Side-chain edits to a nanobody modelled against gamma-glutamylcyclotransferase

The starting design is a nanobody that rests its CDR2 and CDR3 loops on a gamma-glutamylcyclotransferase from Alphaproteobacteria. All structures and outcomes described here are computed, and none has been confirmed by experiment.

Target: MTSDVDPERVILLFSYGTLQDPAVQLACFGRLLTGEPDTVAGYRRGTITIVEAGAPDPATYPILDASDDANDRVAGVVLTLDQAGLARADDYEGPEYRRVRVRTQSGRDAWVYIRA

Starting design: QVKLQESGGGLVQPGESLTLSCAVSVRLSSFNGLGWYRQAPGKQREMVASIFSLGEIVYLDSVKGRFTVSRDNTKNTVKLQMNSLKPEDTAIYYCNALKAKRNLADYYWGQGTQVTVSS

Modelled complex:
């Protein structure tokens, strides 16, 4: 009998930041990823300031917040990953971000990293 | 402050070899990517060869089999061995380092070293 196995599932990640950069993909995943332009509604782009251990100054990073205006939109790219790739994305984003599921404007079910 | 200093450029004949070297002021493990870009007059800067922290090494198609990028973590240096040089390899070559985290990528550049392959 056939069965559904999680490793066979396509994992989609909506990236609004540097995971779209081919050099970052190679650094983070060891390979280039397939990506398609898309948008997500109900979120807005902001910033987060983090003091890195051993760094002399805080650094500022892009981040998403949920928006009270359902018409707010964020442009980005939907990346295709496997489970190992998703784990690497978690490490890249770090503990100040959390993954949530969204339906993109083109109808894709994807993960997105937002403020934790 | 991160500083990258290239050396080894010069004027050579077609078919000859050069080795470029880049001294990096901090440990190489601080970066997710290390490598070389080049820019010819009137053209956009392009990646020539890069080593990424997960082990992937990427070459520009036109230099594959002729160029080899390497790193020495003990000496904090990145090298580009350029064999079988052609006139179309003439460019300013830049050492590059990439630090990427949390939806931010910082690129660090050297001042560049000229490589000229006579026609």
């Amino acid at each position: 009998m056939t069965s559904d196995v999680d490793p066979e599932r396509v994992i989609l990640l909506f990236s609004y930041g540097t995971l779209q950069d081919p050099a970052v993909q190679l650094a983070c995943f060891g390979r280039l990823l397939t990506g398609e332009p898309d948008t997500v509604a109900g979120y807005r782009r902001g910033t987060i300031t983090i003091v890195e251990a051993g760094a002399p100054d805080p650094a500022t990073y892009p981040i998403l917040d949920a928006s009270d205006d359902a018409n707010d939109r964020v442009a980005g790219v939907v990346l295709t990953l496997d489970q190992a790739g998703l784990a690497r994305a978690d490490d890249y984003e770090g503990p100040e971000y959390r993954r949530v599921r969204v339906r993109t404007q083109s109808g894709r079910d994807a993960w997105v990293y937002i403020r934790a | 402050q991160v500083k990258l200093q290239e050396s080894g450029g010069g004027l050579v004949q077609p078919g000859e070899s050069l080795t470029l070297s880049c001294a990096v002021s901090v440990r190489l493990s601080s970066f997710n990517g290390l490598g070389w870009y080049r820019q010819a007059p009137g053209k956009q800067r392009e990646m020539v060869a890069s080593i990424f922290s997960l082990g992937e090494i990427v070459y520009l198609d036109s230099v594959k089999g002729r160029f080899t990028v390497s790193r020495d973590n003990t000496k904090n240096t990145v090298k580009l061995q350029m064999n079988s040089l052609k006139p179309e390899d003439t460019a300013i070559y830049y050492c590059n380092a990439l630090k990427a985290k949390r939806n931010l990528a910082d690129y660090y550049w050297g001042q560049g070293t000229q490589v000229t392959v006579s026609s």

Residues are numbered sequentially along each chain, without an antibody numbering scheme. The binder's CDR2 lies against a target helix that includes Ala23, Leu26 and Ala27. CDR3 extends from that helix to the region around target Tyr61, Tyr92 and Glu93. Each step edits the baseline, meaning the best design so far.

Step 1. Binder valine 58 to isoleucine is combined with leucine 98 to tyrosine. The original residues touch target Leu26 and Ala23, respectively. Predicted binding is greatly reduced. The variant has no reliable placement on the target. Both edits add bulk beside the same helix and may crowd it, but their effects cannot be separated.

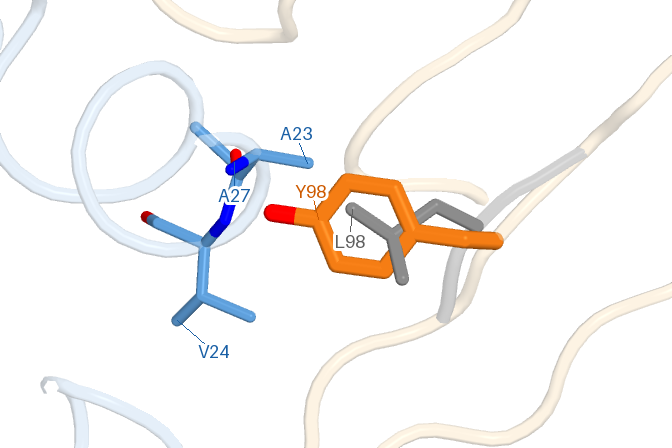
Leucine 98 to tyrosine, overlaid on the earlier pose near target Ala23, Val24 and Ala27, with the old side chain gray, the new one orange and target residues blue. Dashes in these pictures mark polar contacts in a single prediction; some don't hold up in repeat predictions, and the text doesn't count them.

Step 2. The edit is asparagine 103 to arginine, in CDR3. The asparagine sits against target Tyr16, Gly17 and Pro62 and hydrogen-bonds to Glu93. The result is reduced predicted binding, with an uncertain pose. Arginine could in principle pair with the glutamate, but it is probably too long for this site.

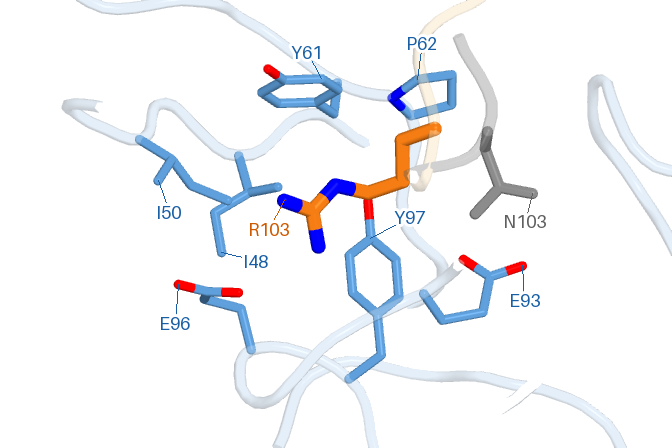
Asparagine 103 to arginine, overlaid on the earlier pose near target Tyr61, Pro62 and Glu93.

Step 3. Asparagine 103 to tyrosine replaces the same hydrogen-bonding partner of target Glu93. Predicted binding is reduced, and the model cannot settle on a placement. Two chemically different but larger residues now give the same result, which suggests limited space.

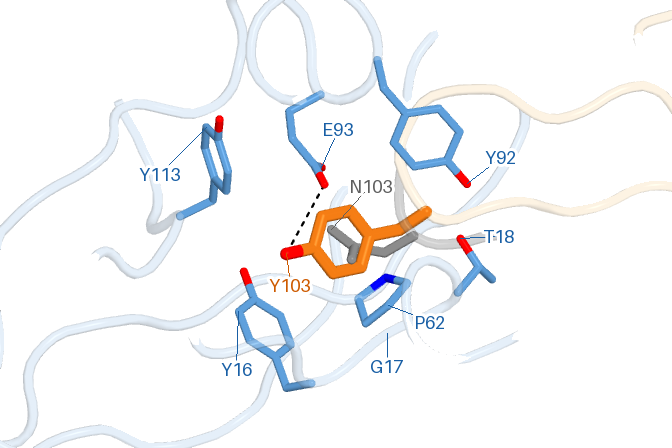
Asparagine 103 to tyrosine, with target Tyr16, Gly17, Pro62 and Glu93.

Step 4. Phenylalanine 52 to leucine removes a CDR2 ring that covers target Ala23, Leu26 and Ala27. A large reduction in predicted binding follows, and no dependable pose emerges. Alanines leave a shallow surface on a helix, which a broad ring probably covers better than a smaller aliphatic group.

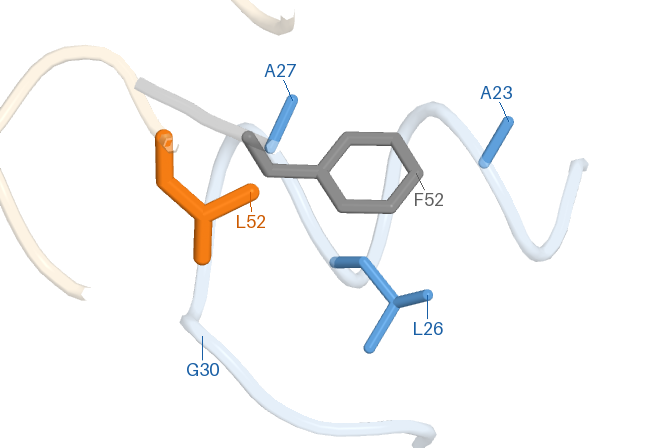
Phenylalanine 52 to leucine, with target Ala23, Leu26 and Ala27.

Step 5. The edit is arginine 102 to leucine, in CDR3. The arginine forms salt bridges with target Glu52 and Glu96, lies against Ile50, Tyr61 and Tyr97, and makes backbone hydrogen bonds with Tyr92 and Tyr97. Predicted binding is reduced. Leucine contacts only Glu93, and binder Ala100 loses target Tyr92, although binder Asn32 gains packing on Ala27. The leucine seems to offer too little in exchange for the lost network.

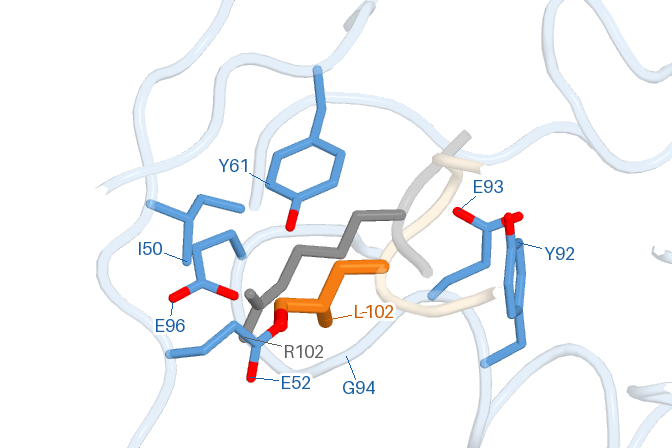
Arginine 102 to leucine, with target Glu52, Tyr61, Glu93 and Glu96.

Step 6. Leucine 98 to phenylalanine changes the CDR3 residue resting on target Ala23. The edit reduces predicted binding and leaves the placement in doubt. As with the tyrosine in step 1, an aromatic ring may be too bulky this close to the helix.

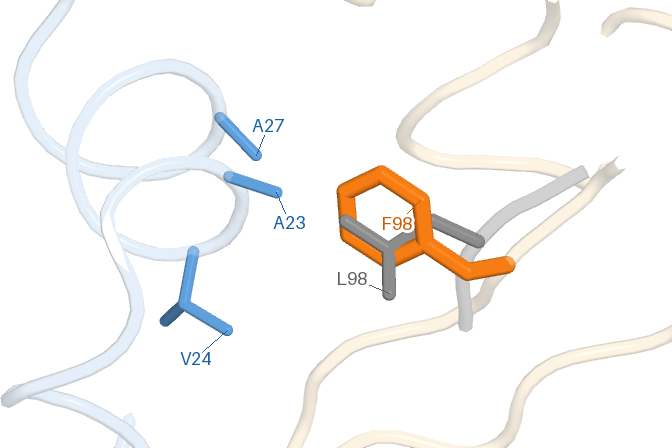
Leucine 98 to phenylalanine, with target Ala23, Val24 and Ala27.

Step 7. Asparagine 32 to histidine alters a CDR1 residue that only grazes target Ala27. Predicted binding is essentially unchanged, so the baseline stands. Histidine makes the same marginal contact, while binder Asn103 adds packing against target Glu93. Position 32 appears to be peripheral.

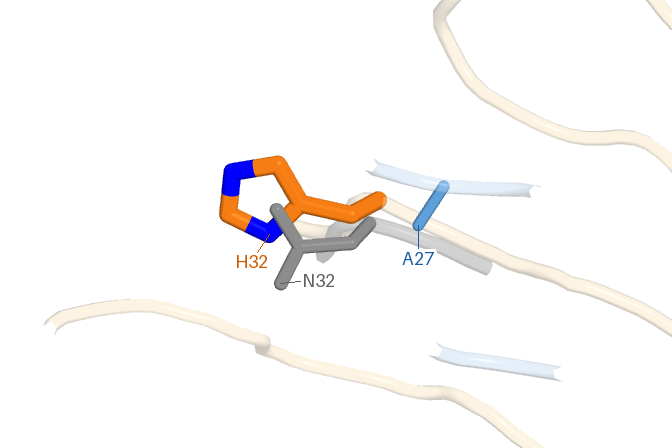
Asparagine 32 to histidine, with target Ala27.

Step 8. Arginine 102 to aspartate reverses the charge of the residue that bridges target Glu52 and Glu96. Predicted binding is reduced. Aspartate keeps only the backbone bond with Tyr92. Binder Asn103 picks up target Ile50, Tyr92 and Tyr97, but binder Ala100 loses Val24 and Tyr92, and binder Leu104 loses its bond to Thr18. A negative charge probably suits this acidic region poorly.

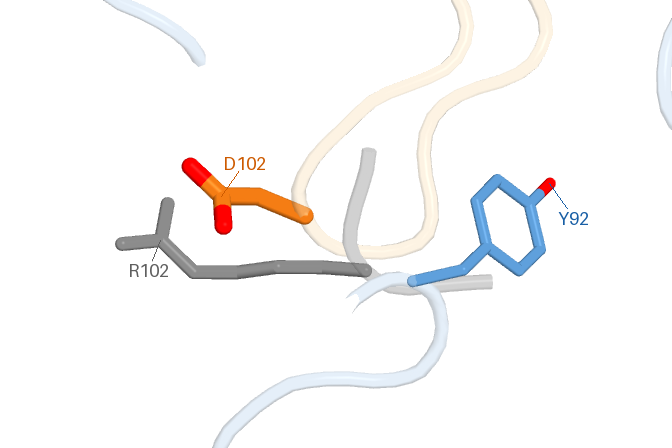
Arginine 102 to aspartate beside target Tyr92, with the old binder overlaid on the new pose.

Step 9. Asparagine 32 to tryptophan accompanies asparagine 103 to aspartate. The first asparagine brushes target Ala27, and the second hydrogen-bonds to Glu93. Together the edits sharply reduce predicted binding, and the pose is unreliable. Aspartate may repel Glu93, tryptophan may crowd the helix, or both.

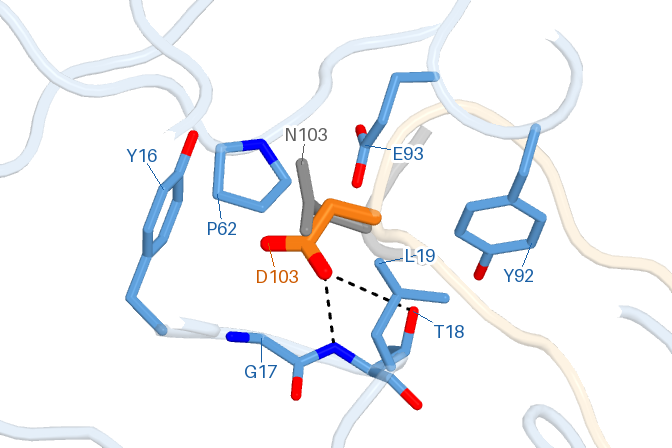
Asparagine 103 to aspartate, with target Tyr16, Gly17, Pro62 and Glu93.

Step 10. Leucine 54 to glutamate changes a CDR2 residue that contacts target Cys28, Phe29, Gly30 and Arg88. The variant shows reduced predicted binding. Glutamate makes only a faint contact with Ala27 and forms no salt bridge with Arg88, while binder Ala100 loses target Tyr92. The likely cause is lost packing with nothing to compensate.

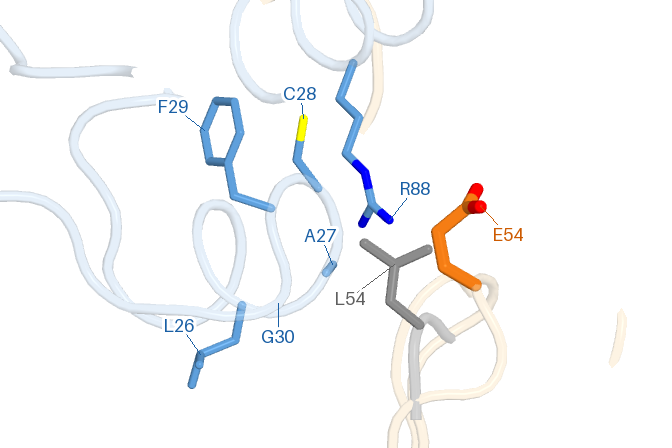
Leucine 54 to glutamate, with target Ala27, Phe29, Gly30 and Arg88.

Step 11. Phenylalanine 52 to methionine is paired with lysine 101 to arginine. The phenylalanine covers target Ala23, Leu26 and Ala27, whereas the lysine lightly touches target Glu52, Tyr61 and Tyr92. Predicted binding is much reduced, with no trustworthy placement. Loss of the ring is a plausible cause given step 4, although the arginine may contribute.

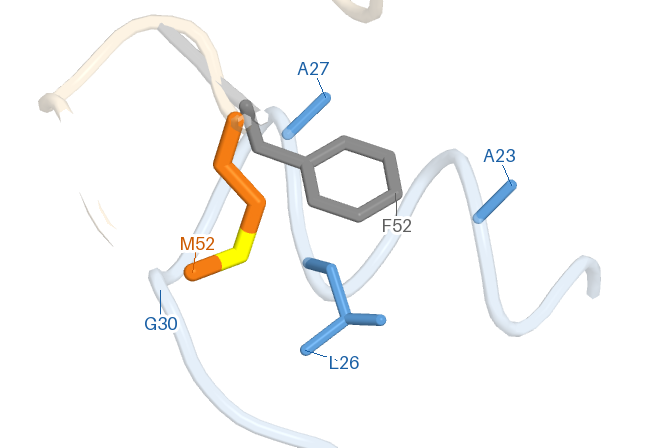
Phenylalanine 52 to methionine, overlaid on the earlier pose near target Ala23, Leu26 and Ala27.

Step 12. Arginine 102 to phenylalanine puts a ring in place of the residue paired with target Glu52 and Glu96. Predicted binding is reduced. The ring lies against Glu52 and Tyr61, the backbone bond with Tyr92 survives, and binder Asn103 gains packing on target Glu93 and Tyr97. These contacts apparently do not make up for the salt bridges.

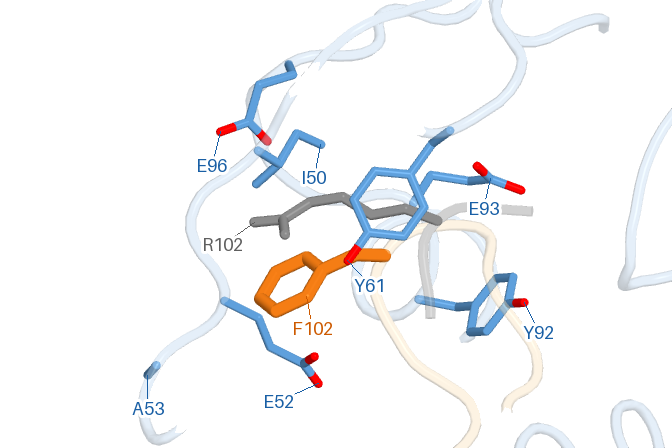
Arginine 102 to phenylalanine, with target Glu52, Tyr61 and Tyr92.

Step 13. Arginine 102 to isoleucine places a branched aliphatic residue where arginine reaches target Glu52, Glu96 and Tyr61. Predicted binding is improved, and this variant becomes the baseline. The pose shifts: Ile102 nestles among target Cys28, Phe29, Ala89 and Tyr113, and its backbone bonds to Thr18 and Glu93. Binder Asn32, Met47 and Lys101 gain packing on target Ala27, Ala23 and Tyr92, respectively, while binder Ala100 loses Tyr92. Filling this largely hydrophobic pocket probably outweighs the lost salt bridges. Leucine and phenylalanine do not reach it, so shape may matter, though the contacts alone do not explain the difference.

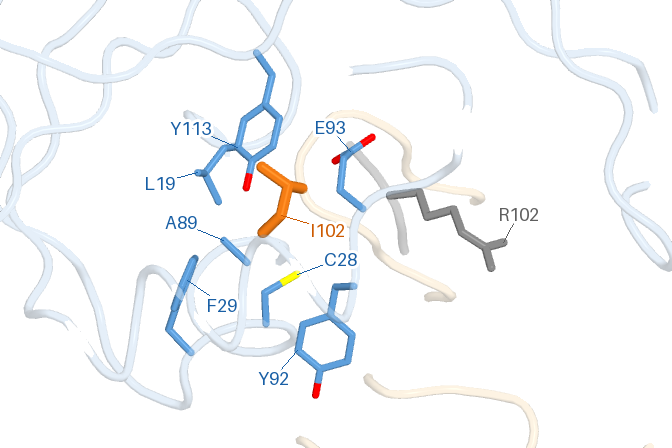
Arginine 102 to isoleucine among target Cys28, Phe29, Ala89 and Tyr113, with the old binder overlaid on the new pose.

Step 14. Leucine 54 to asparagine is combined with aspartate 106 to arginine. The leucine now touches target Phe29, Gly30 and Arg88. The aspartate, in CDR3, hydrogen-bonds to target Tyr61 but sits against the like-charged Glu52. The pair improves predicted binding, and both edits are carried forward. Asn54 only skims Gly30, Arg106 bonds to the backbone of target Asp57, and binder Ile102 gains a backbone bond with target Leu19. Relief of charge repulsion is a plausible reason, but neither edit is tested alone.

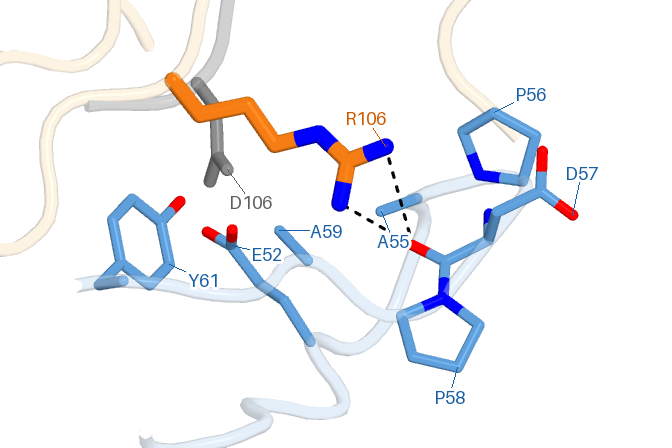
Aspartate 106 to arginine, with target Glu52, Asp57 and Tyr61.

Step 15. Glutamate 56 to leucine changes a CDR2 residue in slight contact with target Gly30. Predicted binding is improved, and the leucine joins the baseline. It lies against target Leu26 and Gly30. Binder Asn54 now hydrogen-bonds to the backbone of Leu26 and Ala27, and binder Ala100 regains target Tyr92. A nonpolar side chain probably suits this patch better and may help seat CDR2 on the helix.

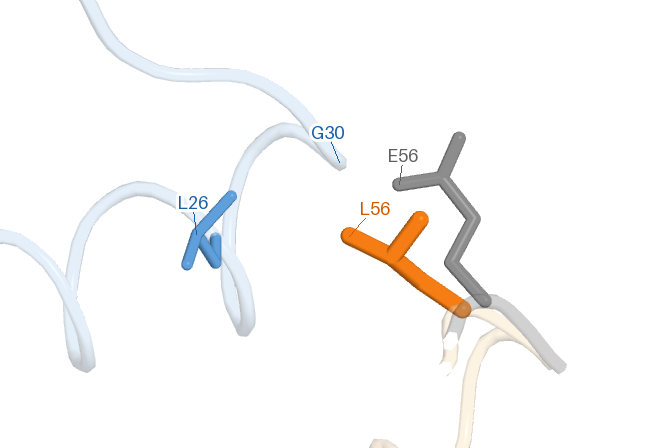
Glutamate 56 to leucine, with target Leu26 and Gly30.

Step 16. The edit is isoleucine 102 to histidine. The isoleucine contacts target Leu19, Phe29, Ala89, Tyr92, Glu93 and Tyr113, with backbone bonds to Thr18 and Leu19. Predicted binding is greatly reduced, and isoleucine is retained. Histidine only grazes Tyr92, Glu93, Gly94 and Glu96. Binder Val2 and Lys101 lose their bonds to target Gly54 and Thr18, and binder Leu98 loses Val24. The flat, polar ring seems a poor match for the pocket.

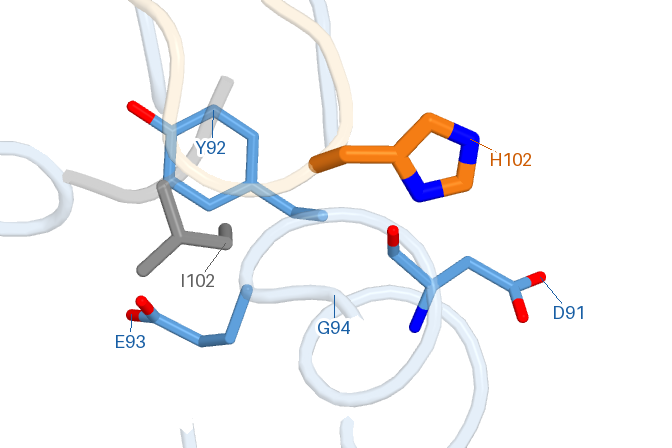
Isoleucine 102 to histidine near target Tyr92, Glu93 and Gly94, with the old binder overlaid on the new pose.

The best design overall comes from step 15 and carries Asn54, Leu56, Ile102 and Arg106. Its predicted binding is greatly improved over the start, and its interface is modelled with confidence.

Final design: QVKLQESGGGLVQPGESLTLSCAVSVRLSSFNGLGWYRQAPGKQREMVASIFSNGLIVYLDSVKGRFTVSRDNTKNTVKLQMNSLKPEDTAIYYCNALKAKINLARYYWGQGTQVTVSS

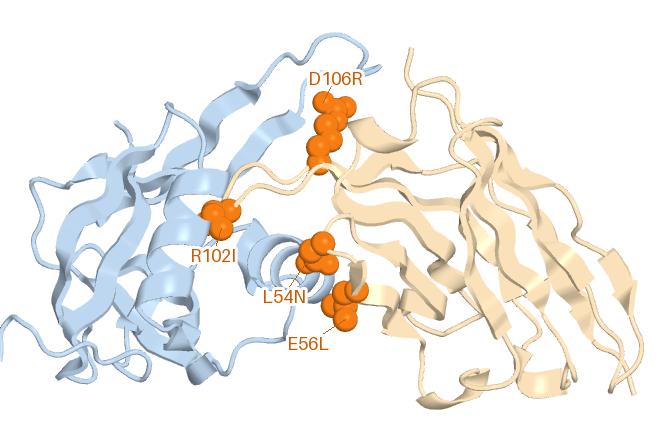
The final complex, with the target pale blue, the binder pale orange and the side chains that differ from the start as orange spheres.

Against this target, the predictions favor close nonpolar coverage of the helix bearing Ala23, Leu26 and Ala27. That means an aromatic ring at binder position 52, leucine at 56, and modest aliphatic residues at 58 and 98. They also favor isoleucine at 102, in the pocket lined by target Leu19, Phe29, Ala89 and Tyr113, with the CDR3 backbone bonded to Thr18 and Leu19. Binder position 103 appears to need a compact, neutral hydrogen-bonding partner for target Glu93. Asparagine at 54 and arginine at 106, both bonding to the target backbone, are supported only as a pair. The predictions argue against rings at 98, large side chains at 103, smaller or more flexible replacements at 52, and glutamate at 54. They also disfavor leucine, phenylalanine, histidine or aspartate at 102, and they suggest keeping negative charge away from target Glu52, Glu93 and Glu96.